# Designing a nanobody against a phage head-tail adaptor

Target, a phage head-tail adaptor from Staphylococcaceae: MAYHFNSRIEIIKEVEGDDDFLPGGGGTVDKTIAKPWADVRTIKGSEYADLGTTVNEYPIRFIIRYREGIENAHFVKYGKRKYNIKSVTNDNGRNQTLTIFAISKFM

Starting nanobody, numbered sequentially along the chain: EVQLVESGGGLVQTGDSLRLSCAASGSDLFFSIMAWFRQAPGKQRELVARVTWDGSTYYADFAKVRFTISRDTAKQTVYLQMSSLRPEDTAVYYCAVRLSGDKYWGQGTQVTVSS

This is the structural model for those sequences.
Amino acid sequence: MAYHFNSRIEIIKEVEGDDDFLPGGGGTVDKTIAKPWADVRTIKGSEYADLGTTVNEYPIRFIIRYREGIENAHFVKYGKRKYNIKSVTNDNGRNQTLTIFAISKFM
Amino acid sequence: EVQLVESGGGLVQTGDSLRLSCAASGSDLFFSIMAWFRQAPGKQRELVARVTWDGSTYYADFAKVRFTISRDTAKQTVYLQMSSLRPEDTAVYYCAVRLSGDKYWGQGTQVTVSS
């Protein structure tokens, strides 16, 4: 199936803040890693059950062109949600595309 | 660029309440942290309270009981409800927004609490 990289996403990492917004050093701030174009694939009902997600979870796939530096500890901001990355797959190991599986808990 | 306009400051008596408002414009701030800071004469600016886009809040110890932060995402506005004000709350109160790595500051609104 052809990909349509027509949606802008923002990939971020959380870093510990020693920031005046986060006194005491106990919180995190978001730092942008990349803003790639993605093919966004919402999860269908049948596939939703196969992923074993709970009723409060909103799973999604982002397909982007290959790049290094994206890890499961990172997040994706898209569509007024912040998604926790659960896996990053180099599609068939060919360094062409990455499939990012991510989950957001409810709004 | 993001612009912040505070309002609601003024002179009040000990024990009074006051509500500060801050209207933000110039960018989509959905994923922002919105916050109130204050700076008393001769002191460093300090966080009063913050609210994140997901509704999570944090309050400095002096504010936990007496102050309430809230935001209206549709209006891109953050509020600080201050109750039981004391002379030590006298300060310039600044609206602030953090979006990604960028911080934006308002001009400040004076709050003066007389004995």

None of these binders was made or assayed, so all structures and binding effects are predictions.

## Y to F at position 58, G to L at position 101

Predicted affinity increased, and this design became the template. In CDR2, F58 lay against target P23 as the tyrosine had, so the hydroxyl seemed dispensable. In CDR3, G101 had only grazed target D30, whereas leucine reached target K31. The neighbouring S100 traded its hydrogen bond to target E10 for bonds to the backbone of target D30 and T32. The added packing may have helped, but neither mutation was tried alone.

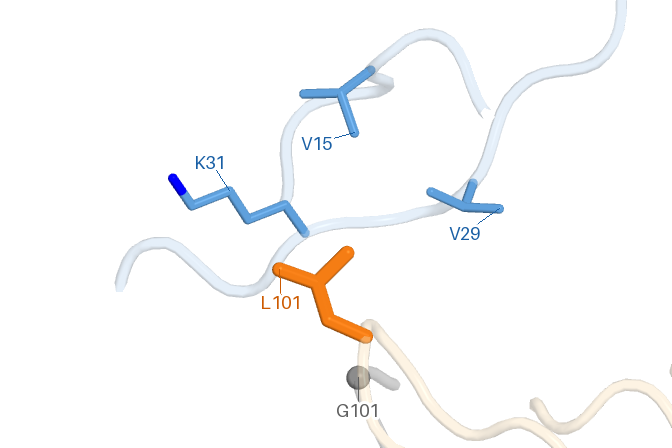
G to L at position 101 near target V15, V29 and K31, with the old side chain gray, the new one orange and target residues blue. Throughout, dashed lines are the polar contacts of just the one model drawn; the discussion ignores those that don't recur across predictions.

## F to R at position 31, R to K at position 50

This design was predicted to bind much more weakly, and no reliable pose emerged. F31 in CDR1 had rested on target K77, K80 and R81, where arginine could be repelled. R50 in CDR2 had hydrogen-bonded to the backbone of target F21, a bond the shorter lysine might not preserve.

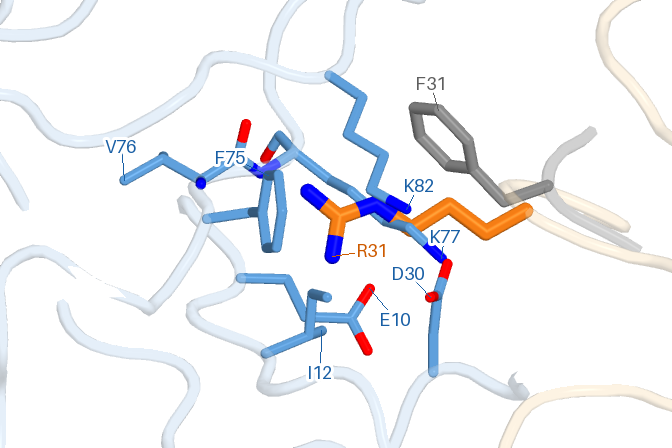
F to R at position 31, overlaid on the template pose near target E10, D30, K77 and K82.

## F to P at position 31, A to G at position 35, A to I at position 96

The predicted effect was strongly negative, leaving the binding geometry uncertain. Proline removed the ring that had met the target's basic patch. Both alanines, in CDR1 and CDR3, had touched target F21, so glycine may have left a gap while isoleucine crowded that ring.

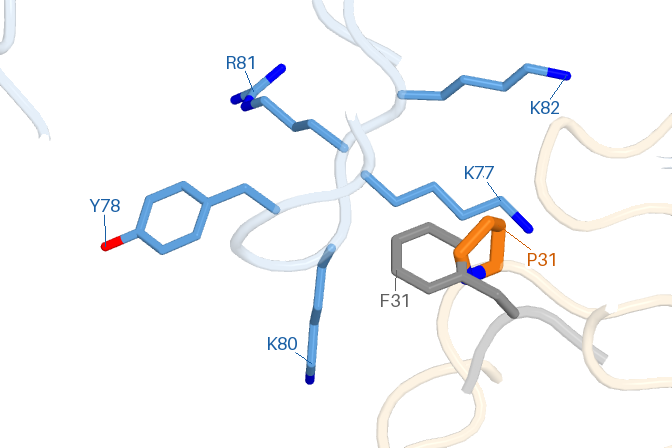
F to P at position 31 near target K77, K80, R81 and K82.

## R to Y at position 98

Predicted binding was improved, making this the new template. R98 in CDR3 had formed a salt bridge with target D19 and touched target F21 and V29. Tyrosine gave up the bridge but kept both nonpolar contacts, lay against target D18 and hydrogen-bonded to its backbone. Binder I33 moved from target F21 to L22, and S100 lost its two backbone bonds. A close-fitting ring with a hydroxyl apparently suited this acidic loop better than a complementary charge did.

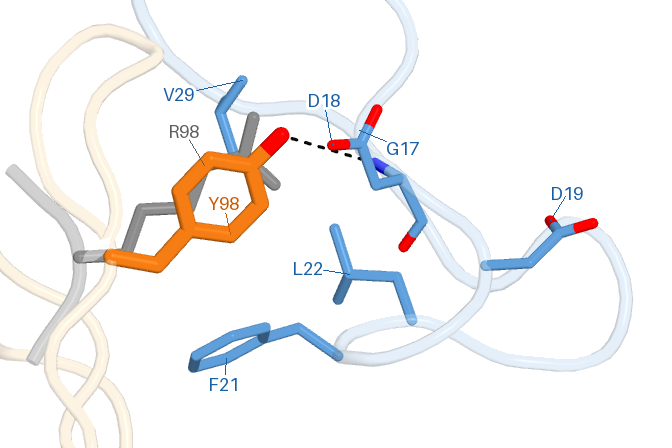
R to Y at position 98 near target D18, D19, F21 and V29.

## W to Y at position 53, S to H at position 100

Predicted affinity decreased sharply. W53 in CDR2 had covered target K82 and F106, while the smaller tyrosine met only target M107. H100 gained a hydrogen bond to target E10, which serine had merely brushed. The lost packing may have outweighed that bond in this setting.

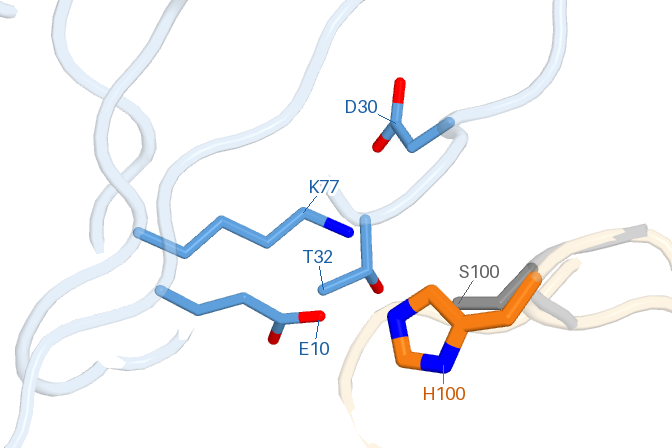
S to H at position 100 near target E10, D30, T32 and K77.

## D to W at position 54, F to Y at position 58, A to E at position 96

These mutations were expected to hurt greatly, and the nanobody could not be placed with confidence. Tryptophan added bulk where D54 in CDR2 had touched target F106, and Y58 restored the starting residue beside target P23. E96 was a plausible culprit, since it put a charge where alanine had met the nonpolar target F21.

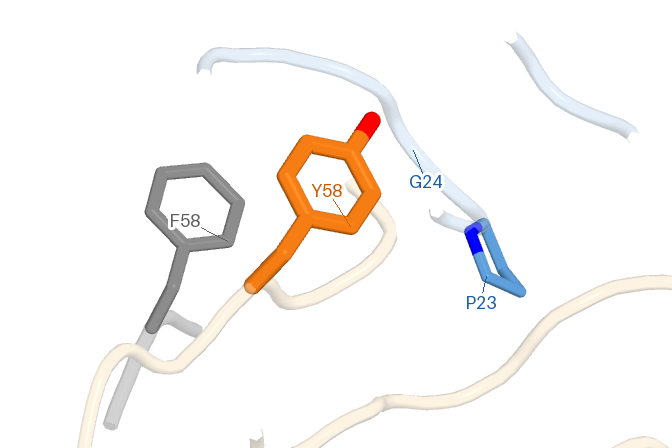
F to Y at position 58 near target P23 and G24.

## F to Y at position 31, D to I at position 54, Y to N at position 98

Predicted binding was greatly reduced. Y31 kept the phenylalanine's contacts and added hydrogen bonds to the backbone of target Y78, K80 and R81, while residue 54 switched from target F106 to M107. N98, however, retained only target F21, losing D18 and V29, and framework W105 also let go of that target ring. The new bonds probably could not offset these losses.

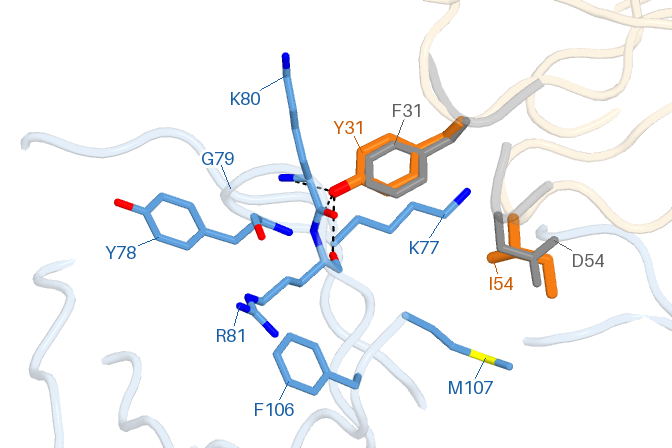
F to Y at position 31 and D to I at position 54, near target K77, Y78, K80, R81, F106 and M107.

## F to Y at position 30, D to E at position 54, Y to H at position 98

The design was predicted to bind far more weakly. Y30 in CDR1 still lay on target K80, but E54 lost target F106. H98 kept target F21 and V29 without reaching D18, suggesting that a smaller ring could not replace tyrosine. Binder K103 also lost its salt bridge to target D20, and I33 and R50 parted from target L22.

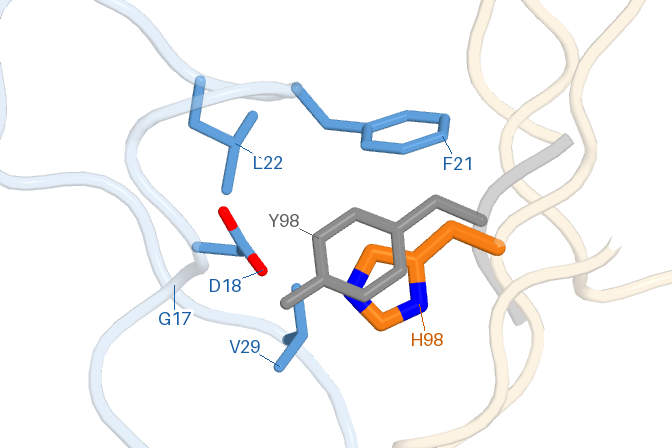
Y to H at position 98 near target D18, F21, L22 and V29.

## A to P at position 35, D to R at position 54, Y to E at position 98

Predicted affinity fell steeply. P35 still touched target F21, while R54 left target F106 and only skimmed K82. E98 lost target D18 and V29 and brought a negative charge close to target D19, a likely source of repulsion. Binder K103 exchanged its salt bridge to target D18 for one to D19, and R50 lost its backbone bond.

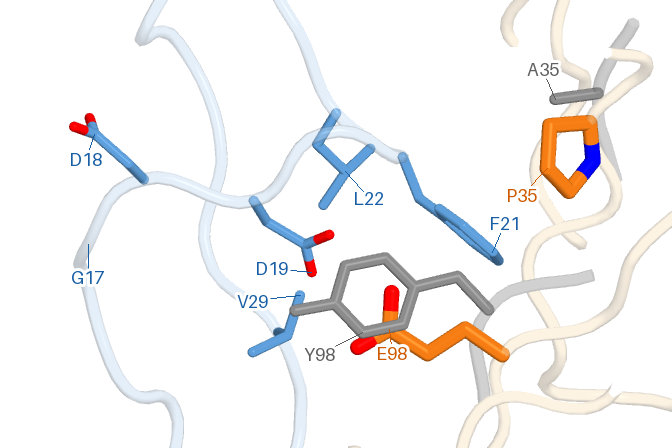
Y to E at position 98 and A to P at position 35, near target D18, D19, F21 and V29.

## L to D at position 99

The predicted effect was negative. Neither side chain at this CDR3 position made lasting contact with the target, and S100 even regained a bond to the backbone of target D30. The contacts did not explain the decline.

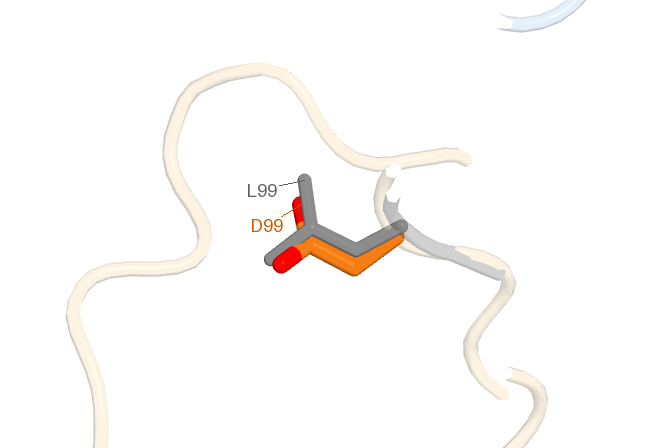
L to D at position 99, with no target residue close enough to be drawn.

## S to Y at position 100

Predicted binding was essentially unchanged, so the template kept its serine. That residue had only grazed the target, whereas tyrosine hydrogen-bonded to target E10 and K77 and lay against E10 and D30. Such polar bonds may barely repay the cost of displacing water.

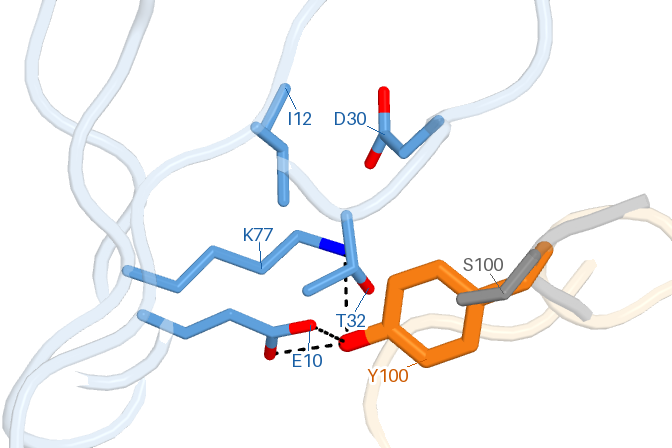
S to Y at position 100 near target E10, D30, T32 and K77.

## I to L at position 33, V to I at position 97, Y to W at position 98

This combination was expected to hurt badly. The pose shifted: residue 33 in CDR1 moved from target L22 to P23, and residue 97 in CDR3 lost its faint contact with target F21. W98 met target F21 and P23 but lost D18 and V29, while binder A35 and F37 released target F21. Tryptophan may have been too bulky for the original arrangement.

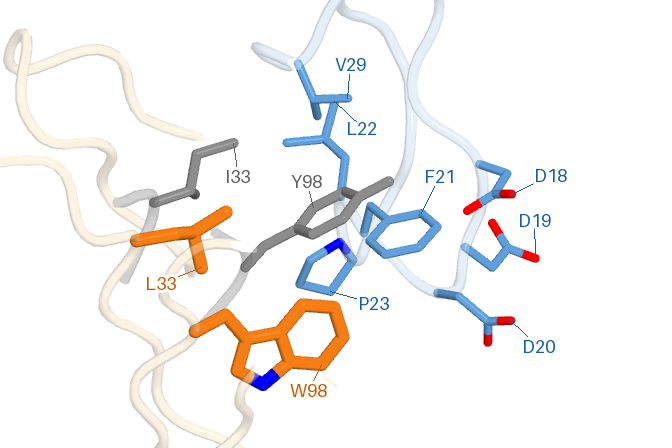
Y to W at position 98 and I to L at position 33, near target D18, F21, L22, P23 and V29.

## F to Q at position 30, R to F at position 50, S to T at position 100

Predicted binding was much reduced, with no dependable pose. Glutamine removed the ring beside target K80, and phenylalanine's side chain could not reproduce the bond from R50 to the target F21 backbone. Threonine was a milder change at a marginal contact, though the effects could not be separated.

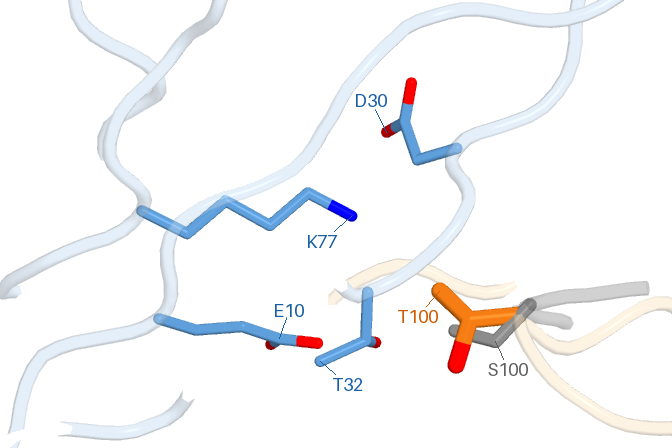
S to T at position 100, overlaid on the template pose near target E10, D30, T32 and K77.

## W to Y at position 53, L to D at position 99, S to H at position 100

Together these mutations were predicted to bind the target more tightly, and the design became the template. Y53 lost target F106 and barely reached K82, and D99 still had no steady partner. H100 now hydrogen-bonded to both target E10 and T32 and rested on D30.

Both D99 alone and the Y53 and H100 pair had been predicted to hurt, so the effects were not additive. D99 may have adjusted CDR3 to seat the histidine better, although the contacts did not establish this.

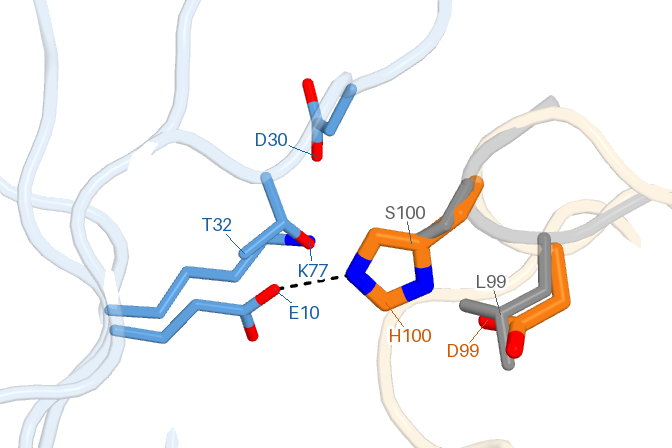
S to H at position 100 and L to D at position 99, near target E10, D30, T32 and K77.

## F to R at position 30, R to E at position 50

Predicted affinity decreased greatly, and the model found no convincing pose. R30 replaced a ring with a positive charge beside target K80. E50 removed the arginine that had held target F21 and L22 and introduced a negative charge near an acidic loop. Either could have caused repulsion.

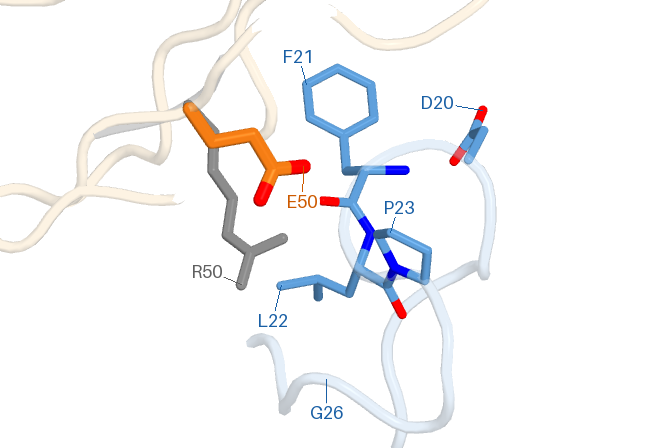
R to E at position 50, overlaid on the template pose near target D20, F21, L22 and P23.

## F to L at position 31, Y to H at position 98

The predicted effect was severely negative, and the pose was unresolved. Leucine offered no flat ring to target K77, K80 and R81. Histidine probably could not span target G17, D18, F21 and V29 as tyrosine had.

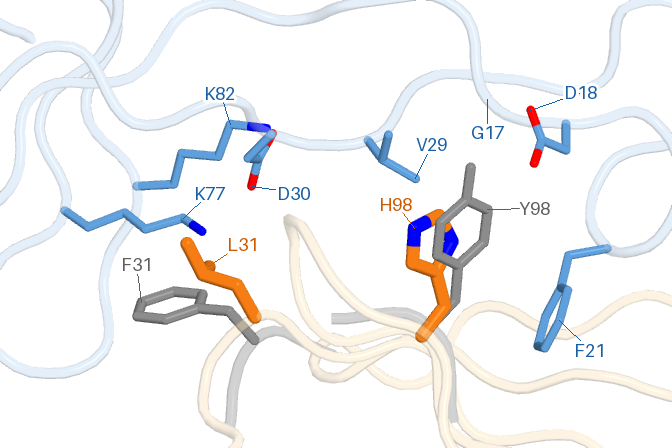
Y to H at position 98 and F to L at position 31, overlaid on the template pose near target D18, F21, V29 and K77.

## F to S at position 30, Y to G at position 53, F to I at position 58

The design was predicted to bind much more weakly and had no well-defined pose. Three rings were removed at once: F30 from target K80, Y53 from the edge of target K82, and F58 from target P23. The smaller replacements presumably covered too little surface.

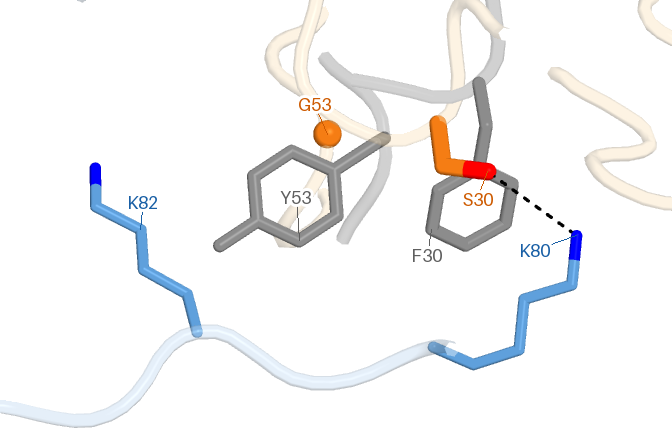
F to S at position 30 and Y to G at position 53, near target K80 and K82.

## The final design and what the target favors

The best design carried Y53, F58, Y98, D99, H100 and L101. Its modelled interface was confident, and its predicted binding was greatly improved over the start.

Final sequence: EVQLVESGGGLVQTGDSLRLSCAASGSDLFFSIMAWFRQAPGKQRELVARVTYDGSTFYADFAKVRFTISRDTAKQTVYLQMSSLRPEDTAVYYCAVYDHLDKYWGQGTQVTVSS

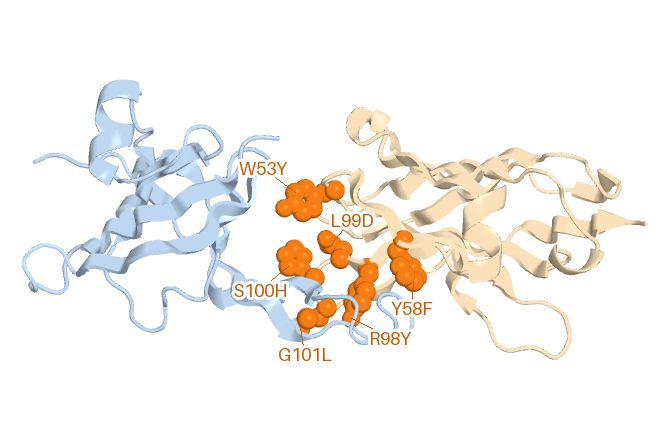
The final complex, with the target pale blue, the binder pale orange and the side chains that differ from the start as orange spheres.

The predictions favored enclosing target F21 with small A35 and A96 and aromatic F37, Y98 and W105. Tyrosine at position 98 had the clearest support, as the only mutation predicted to help alone. Around this core, R50 bonded to the loop's backbone, K103 paired with target D18 and D20, I33 met target L22, and L47 and F58 covered target P23.

Farther out, the models favored aromatic rings at positions 30 and 31 against the target's basic patch, and L101 against target K31. H100 bridged target E10 and T32, but was expected to help only in the company of Y53 and D99.

The predictions argued against replacing R50 or Y98, putting bulk or charge at position 96, and placing like charges near the acidic loop or basic patch. These warnings came from combined mutations, so the share of each remained uncertain.